# Reading substitutions in a minibinder against a NUDIX hydrolase

The target is a NUDIX hydrolase from Bacillaceae.

Target sequence: MKFHKPLLHHKESTVFETKSGSLFIEEKKAASVAVVVLHEGKITLVKQFRHQMAELTFELPGGGLESNEDAEQGAKRELKEETGIVAEQFTYLGKFHPQPYFINRFSHLYFTDSITSFGNQKLDEDEEIEVVHMPVSIVFKTIREGKISDGELGYALFLCQLNGFLPHK

Starting binder sequence: GSSLERYFPALLEFLSYLVDDEELARRLAQLIMARARREFAEEERESGDDDAGRRERLFRQILAQHFYRVFESRRRADRLLRRSR

Predicted complex (target, then binder):
């Protein structure tokens, strides 16, 4: 069963009104990727200032999929671009829908612990991203204290836990 | 046949790292596992897929979705409490 008729189109997004009166956004390019990188007991995060939120954030490396690349190719590309890290073996963790009742965006989540090299970031001129390698125990402490509240990170770490990929603390 | 109960220790351990209340962590783990098991049983009836690997991946995804609902709810409550100081 489809939603109600579309209310408006803007670029590659369409806004619908559901039968309950809520709004739902359908984006043509809904897929992103994110990667949990574990190396020597540390998880690689990207730290950046999000001007719309006026906050510093700690997030997994990742970004939107490009045309004609599959999710794993996108994960390798985004990891290298944002952190300079090259890894060869990626394990698929699953999909993450942050707001499935509001927007069709989702991420394919990957895990890797097979770093082959460390290089430099390749950021656009307007990007301010810092790479942080944070011990797993510190990541959990920071989430517990509410200083990191990113839903994607928590979800991906939980999938890693279920797969037995995280070290004991 | 693998038992879905084997994920309970991992779920409880993870929640114990996120909440500073052992009894709450245990109650949340029980709730999350019960809901995930119910949804998984419904998905199994519809699919009929008996590949052990795909079934375990499906359960982990369902379990993670129910975990996320609790995690997201707690995150929102914590933000409101901080703003109300």
């Amino acid at each position: 069963m489809k939603f109600h008729k579309p209310l408006l189109h803007h670029k590659e997004s369409t806004v619908f009104e559901t039968k309950s009166g809520s709004l739902f956004i359908e984006e043509k390019k809904a897929a992103s990727v994110a990667v949990v990188v574990l190396h020597e007991g540390k998880i690689t995060l990207v730290k950046q200032f999000r001007h719309q939120m006026a906050e510093l954030t700690f997030e997994l490396p990742g970004g939107g999929l490009e045309s004609n690349e599959d999710a794993e190719q996108g994960a390798k590309r985004e990891l290298k671009e944002e952190t300079g890290i090259v890894a060869e073996q990626f394990t698929y963790l699953g999909k993450f829908h942050p707001q499935p009742y509001f927007i069709n965006r989702f991420s394919h989540l990957y895990f890797t612990d097979s770093i082959t090299s460390f290089g430099n970031q390749k950021l656009d001129e307007d990007e301010e991203i810092e790479v942080v390698h944070m011990p797993v125990s510190i990541v959990f402490k920071t989430i517990r204290e509410g200083k990191i509240s990113d839903g994607e990170l928590g979800y991906a770490l939980f999938l890693c836990q279920l797969n037995g990929f995280l070290p004991h603390k | 046949g693998s038992s879905l109960e084997r994920y309970f220790p991992a779920l409880l351990e993870f929640l114990s790292y996120l909440v500073d209340d052992e009894e709450l962590a245990r109650r949340l783990a029980q709730l999350i596992m019960a809901r995930a098991r119910r949804e998984f049983a419904e998905e199994e009836r519809e699919s009929g897929d008996d590949d052990a690997g795909r079934r375990e991946r499906l359960f982990r995804q369902i379990l993670a979705q129910h975990f996320y609902r609790v995690f997201e709810s707690r995150r929102r409550a914590d933000r409101l409490l901080r703003r109300s100081r």

All structures and binding changes here are computed rather than measured, and reflect how a predictive model judges each variant's interface.

## Trial 1: R60K

Incorporating R60K is predicted to boost affinity. On binder helix 3, R60 rests against target L162 and N163 and hydrogen-bonds to the latter. Lysine keeps the bond and the L162 contact but gives up the packing on N163, while binder L18 gains contact with target F140. The smaller cationic group may let the helices settle more comfortably. This variant becomes the incumbent, the design to beat.

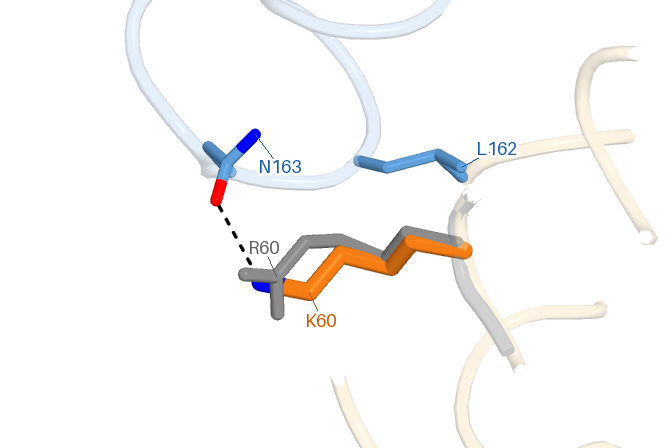
R60K beside target L162 and N163, with the old side chain gray, the new one orange and target residues blue. Only one of the repeated predictions is pictured each time, with dashes for its possible hydrogen bonds; the text goes by what most predictions agree on, which may be fewer bonds.

## Trial 2: E13R/Q65E

With E13R/Q65E, the predicted association with the target deteriorates sharply. In the incumbent, E13 on helix 1 hydrogen-bonds to target Q161, and Q65 on helix 3 only grazes target Y155. The variant cannot be placed reliably, so its contacts are unknown. Reversing the charge of a bonded residue is a plausible cause, but either substitution could be responsible. Neither is kept.

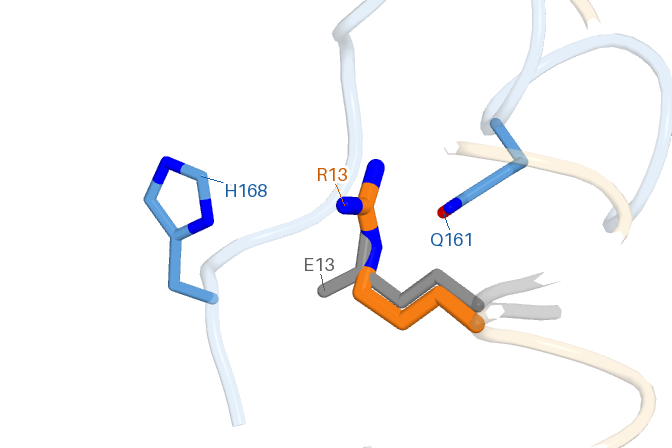
E13R overlaid on the incumbent's pose, with target Q161 and H168.

## Trial 3: Q61W

The Q61W variant is one to drop, with far weaker predicted binding. Q61, on binder helix 3, brushes target G94 and Y155, whereas tryptophan finds no lasting contact. New hydrogen bonds join binder E13 to the target K169 backbone and binder Q65 to target Y155. However, binder L18, L63 and A64 lose their packing against target I143, F158 and L159, respectively. The bulky ring may shift the helices, at a cost in hydrophobic contact that the polar gains cannot repay.

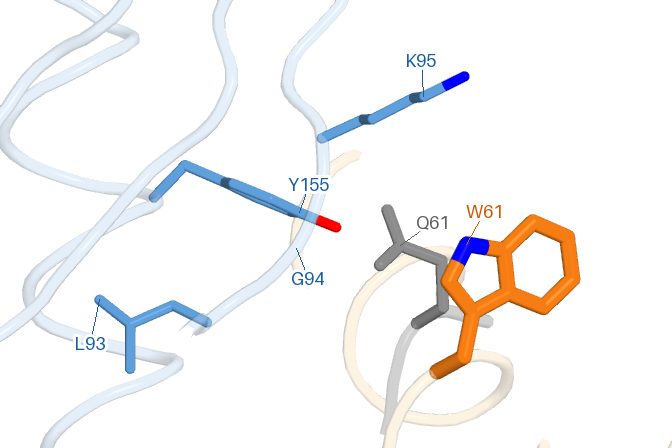
Q61W with target L93, G94, K95 and Y155.

## Trial 4: E13I

After E13I, the binder is expected to bind much more loosely. Isoleucine's hydrocarbon side chain cannot replace the glutamate's hydrogen bond to target Q161, and no dependable binding arrangement emerges. Together with trial 2, this suggests that binder position 13 needs a hydrogen-bond acceptor, a negative charge or both. E13 stays.

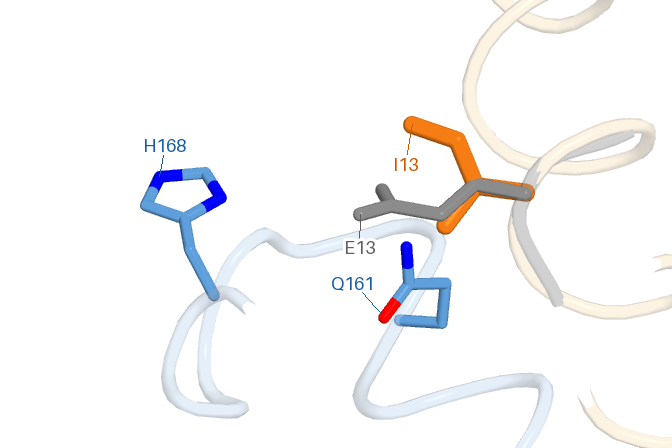
E13I with target Q161 and H168.

## Trial 5: A10L

The substitution under evaluation is A10L, and the result is a tighter predicted binder than the incumbent. A10, on binder helix 1, meets target Q161 through a backbone hydrogen bond. Leucine preserves that bond and also reaches target L162. Covering more nonpolar surface without sacrificing an existing interaction probably explains the gain. The incumbent now carries A10L/R60K.

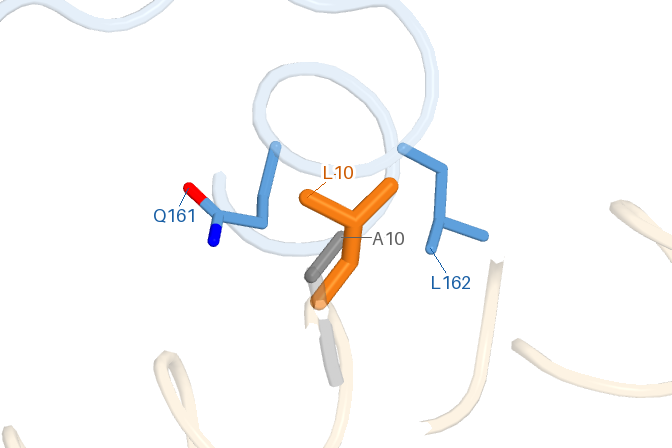
A10L with target Q161 and L162.

## Trial 6: Y68D

With Y68D, the modelled complex seems far more loosely bound. Y68, on binder helix 3, nestles among target F96, P98, G151 and Y155 and hydrogen-bonds to the P98 backbone. With aspartate, the binder's placement becomes uncertain. A short, charged side chain presumably cannot fill this largely nonpolar site and is costly to withdraw from water. Y68 is retained.

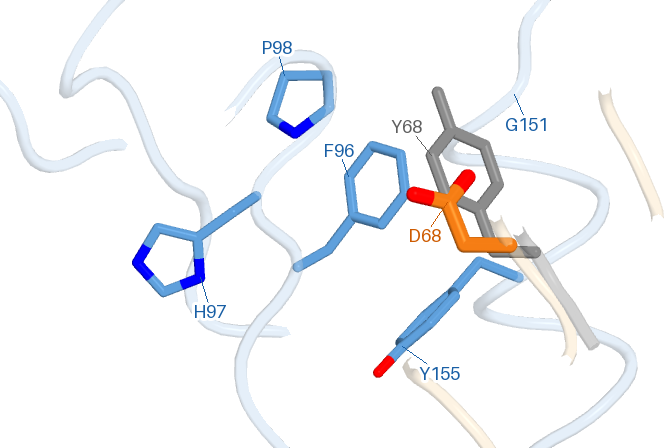
Y68D overlaid on the incumbent's pose, with target F96, H97, P98, G151 and Y155.

## Trial 7: R37V/F67Y

Incorporating R37V/F67Y raises the predicted affinity. Position 37, on binder helix 2, has no persistent target contact as arginine or valine. On helix 3, Y67 leans on target F158 just as F67 does. The gains appear farther along that helix, where R79 now packs against target S149 and R83 forms a salt bridge with target E55. The effect may be indirect, and neither substitution can be credited alone. Both join the incumbent.

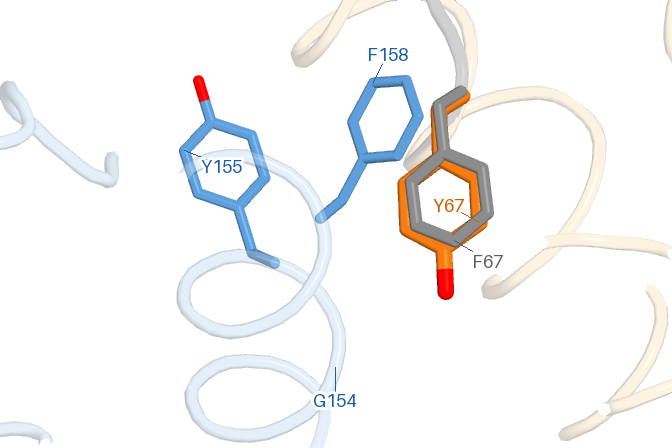
F67Y with target G154, Y155 and F158.

## Trial 8: Y17Q

With Y17Q, the computed association seems to hold. Y17, on binder helix 1, lies against target F140 and K169 and shares a backbone hydrogen bond with target R144. Glutamine loses only the K169 contact, which suggests that the aromatic ring is dispensable here. A tie leaves the incumbent in place, with Y17.

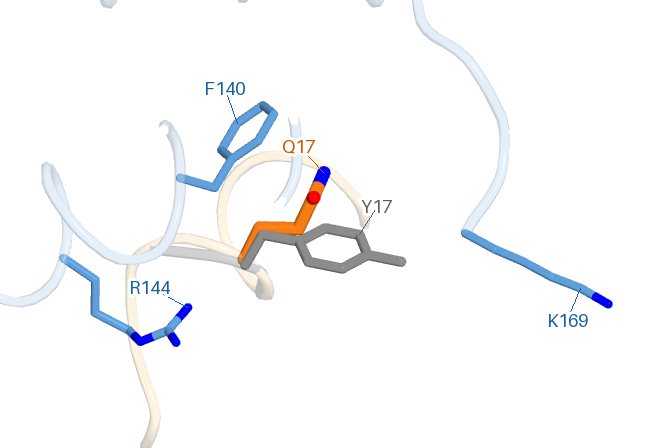
Y17Q with target F140, R144 and K169.

## Trial 9: L63I

The L63I variant is predicted to bind much worse and is dropped. On binder helix 3, L63 spans target F158 and L162. Isoleucine touches only F158, and binder R79 also loses its packing against target S149. Although the two side chains are isomers, isoleucine branches closer to the backbone, so this site appears to select for shape as well as hydrophobicity.

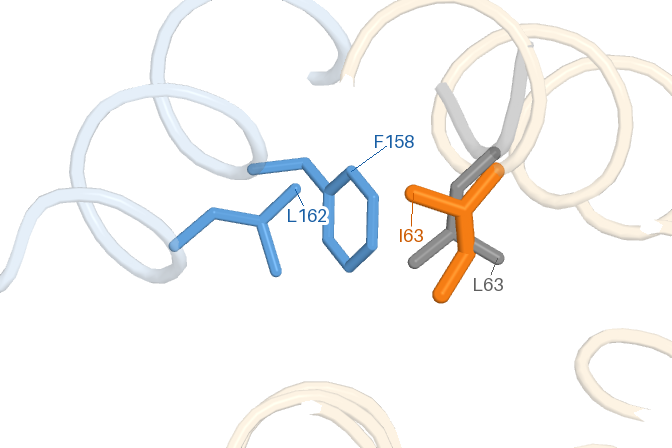
L63I with target F158 and L162.

## Trial 10: F14L

After F14L, the binder is predicted to hold the target far more loosely. F14, on binder helix 1, fits among target F140, L157, F158 and Q161. The leucine variant yields no trustworthy pose for comparison. Leucine is still hydrophobic, but it probably lacks the broad, flat surface needed to span this patch and engage its aromatic rings. The incumbent keeps F14.

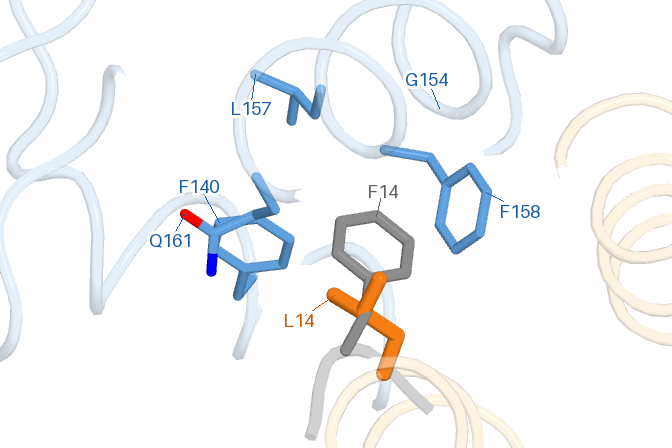
F14L with target F140, G154, L157, F158 and Q161.

## Trial 11: L63V/A64L

Next comes L63V/A64L, a much looser predicted binder than the incumbent. Before the change, binder L63 contacts target F158 and L162, while its neighbour A64 tucks against target Y155, F158 and L159. Afterwards, the binder has no well-defined position. Valine branches early, like isoleucine in trial 9, and leucine may overcrowd the space that alanine occupies. The trial cannot separate these effects, and both substitutions are discarded.

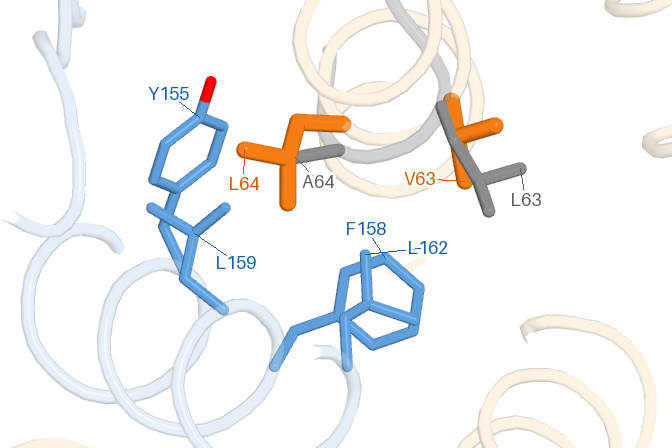
L63V/A64L overlaid on the incumbent's pose, with target Y155, F158, L159 and L162.

## Trial 12: Y17M/L63D

With Y17M/L63D, the predicted complex is far more weakly held, and the binder sits differently. M17 has no stable contact to replace those of Y17 with target F140, R144 and K169. Binder position 63 leaves target F158 and L162 and meets target Y101 instead. A charge facing that hydrophobic patch plausibly drives the move, though methionine may contribute. The incumbent stands.

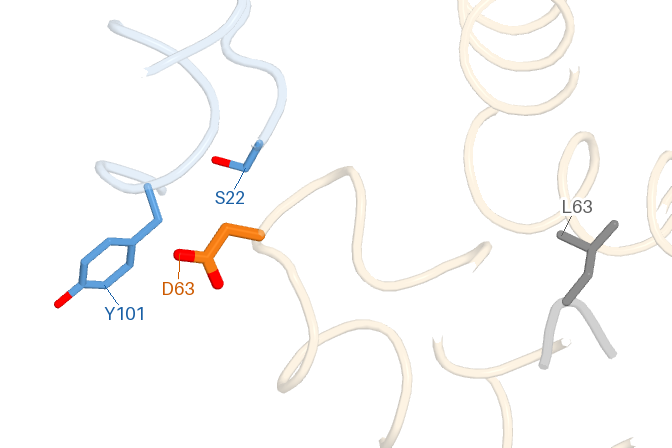
L63D with target S22 and Y101, the incumbent overlaid on the variant's pose.

## Trial 13: Y17Q/R79K

Incorporating Y17Q/R79K is not expected to alter affinity appreciably. Binder Q17 again keeps the contacts with target F140 and R144 and loses K169. On binder helix 3, R79 forms a salt bridge with target E55 and both packs against and hydrogen-bonds to target S149. Lysine merely skims S149, and binder R83 loses its bridge to E55 too. These polar links may add little because water competes for the same groups. Neither substitution is carried forward.

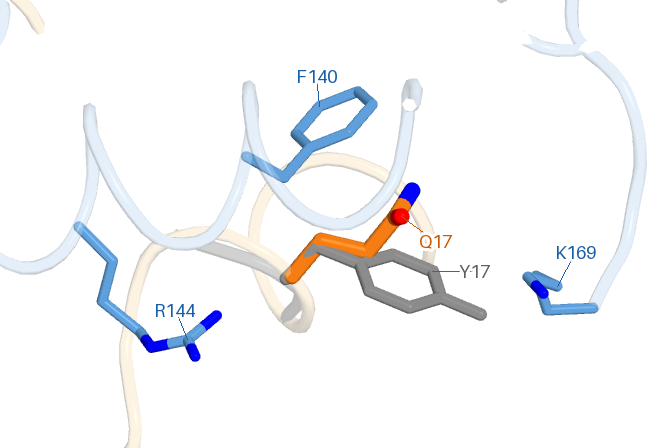
Y17Q, from the paired substitution, with target F140, R144 and K169.

## Trial 14: R75K

With R75K, the modelled association stays about the same. R75, on binder helix 3, hydrogen-bonds to the backbone of target I148. Lysine makes only a glancing contact with target S149, and the salt bridge from binder R83 to target E55 disappears. This again suggests that the polar contacts toward the end of helix 3 are secondary. The incumbent is unchanged.

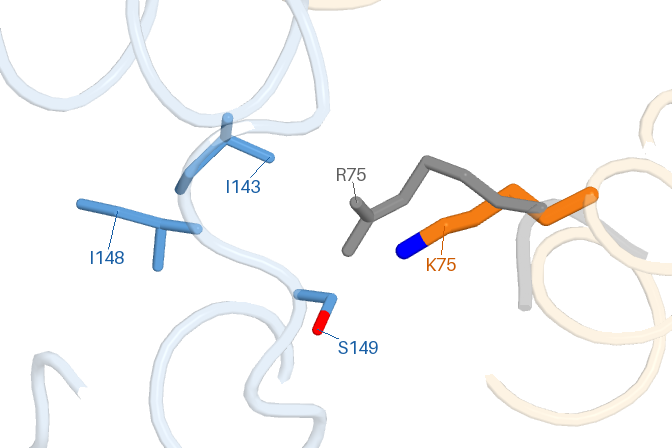
R75K with target I143, I148 and S149.

## Trial 15: E22A/R79K

The E22A/R79K variant brings no clear gain or loss in predicted binding. Position 22, on binder helix 2, has no consistent target contact before or after, and K79 gives up the arginine's links to target E55 and S149. Binder Y68 and R75 lose their hydrogen bonds to the target backbone at P98 and I148, and binder R83 its bridge to E55. Since Y68 keeps its packing, its ring may matter more than its hydrogen bond. The variant is set aside.

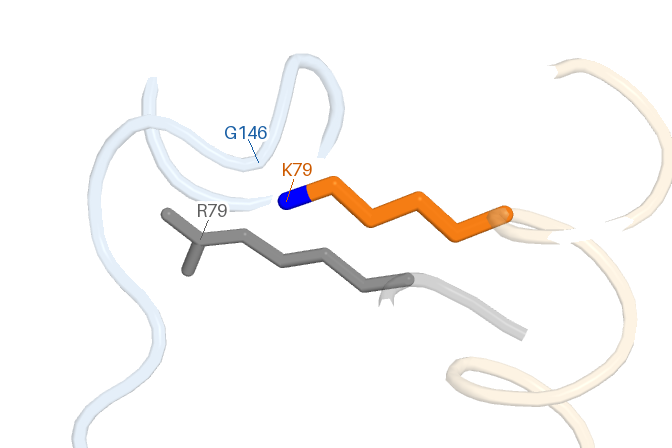
R79K with target G146, the incumbent overlaid on the variant's pose.

## Trial 16: F14N/S16D

After F14N/S16D, the binder is computed to bind much more loosely. On helix 1, N14 touches target F158 and hydrogen-bonds to Q161 but lacks the phenylalanine's reach to F140 and L157. Binder S16 has no regular partner, and D16 scarcely meets target R144.

Elsewhere, binder L10 and E13 lose their hydrogen bonds to target Q161, and binder L18 leaves target F140. New packing by binder Y17, K60 and F71, against target R144, N163 and I143 respectively, does not compensate. Given trial 10, losing the ring is the likelier cause, although S16D is not tested alone. Both are rejected.

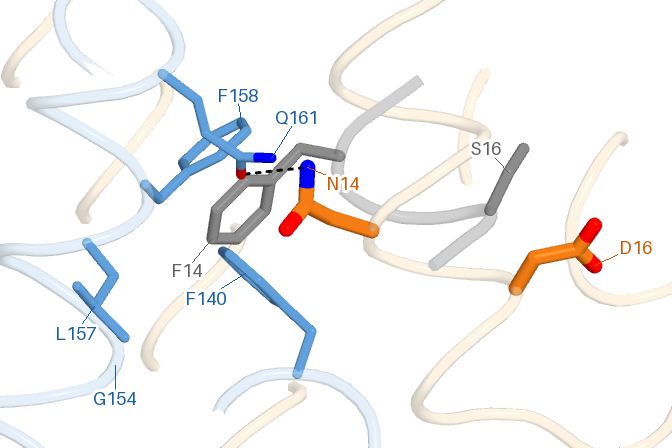
F14N/S16D with target F140, G154, L157, F158 and Q161.

## Trial 17: Y17F/Y68I

Here Y17F/Y68I is evaluated, giving a far looser predicted binder than the incumbent. Binder F17 still lies against target F140 and K169, but the backbone hydrogen bond with R144 is gone. Binder I68 retains only target Y155, abandoning F96, P98 and G151. Binder K60 gains packing against target N163, while binder L18 and R79 lose target F140 and S149, respectively. Since position 17 tolerates glutamine, the missing ring at 68 is the stronger suspect, though the pairing prevents certainty. The incumbent remains.

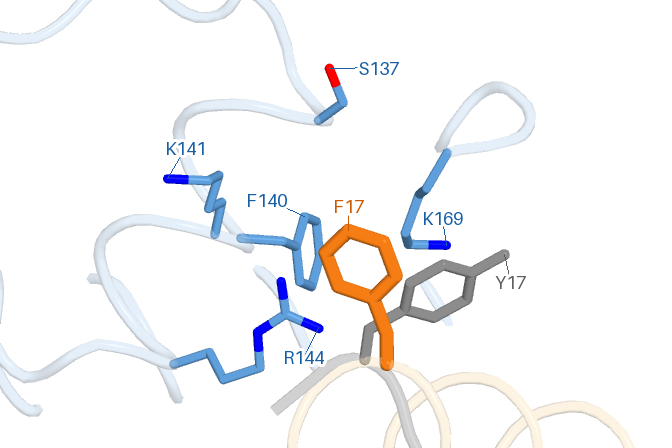
Y17F with target S137, F140, K141, R144 and K169.

## The final design and what the target wants

The best design carries A10L/R37V/R60K/F67Y. It is predicted to bind far better than the starting design, with a confidently modelled interface.

Final binder sequence: GSSLERYFPLLLEFLSYLVDDEELARRLAQLIMARAVREFAEEERESGDDDAGRRERLFKQILAQHYYRVFESRRRADRLLRRSR

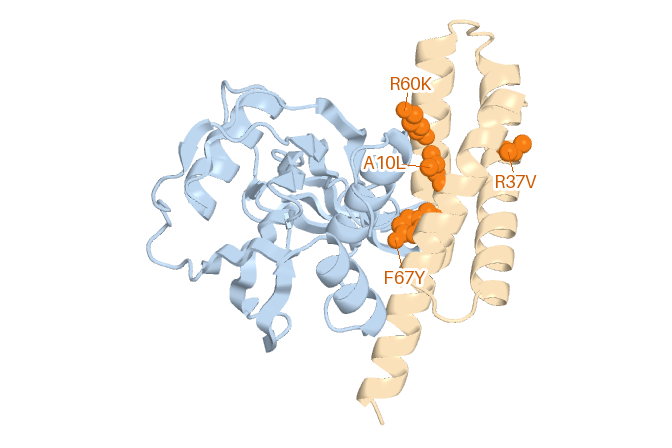
The final complex, with the target pale blue, the binder pale orange and the side chains changed by A10L/R37V/R60K/F67Y as orange spheres.

The predictions favor a binder whose helices 1 and 3 closely cover the hydrophobic surface around target F140, Y155, F158 and L162. On the binder, that means aromatic rings at 14 and 68, leucines at 10 and 63 to reach target L162, and possibly a small residue at 64. Beside this core, they favor glutamate at 13 to bond with target Q161, and lysine over arginine at 60, next to target N163. Binder V37 and Y67 are supported only as a pair.

There is more freedom at the periphery, where glutamine at binder position 17 and lysine at 75 or 79 leave predicted binding about level. The changes to avoid are removing the rings at 14 or 68, putting early branching or a charge at 63, making 13 hydrophobic, and adding tryptophan's bulk at 61. Throughout, the predictions favor preserving close hydrophobic packing over trading it for new polar contacts.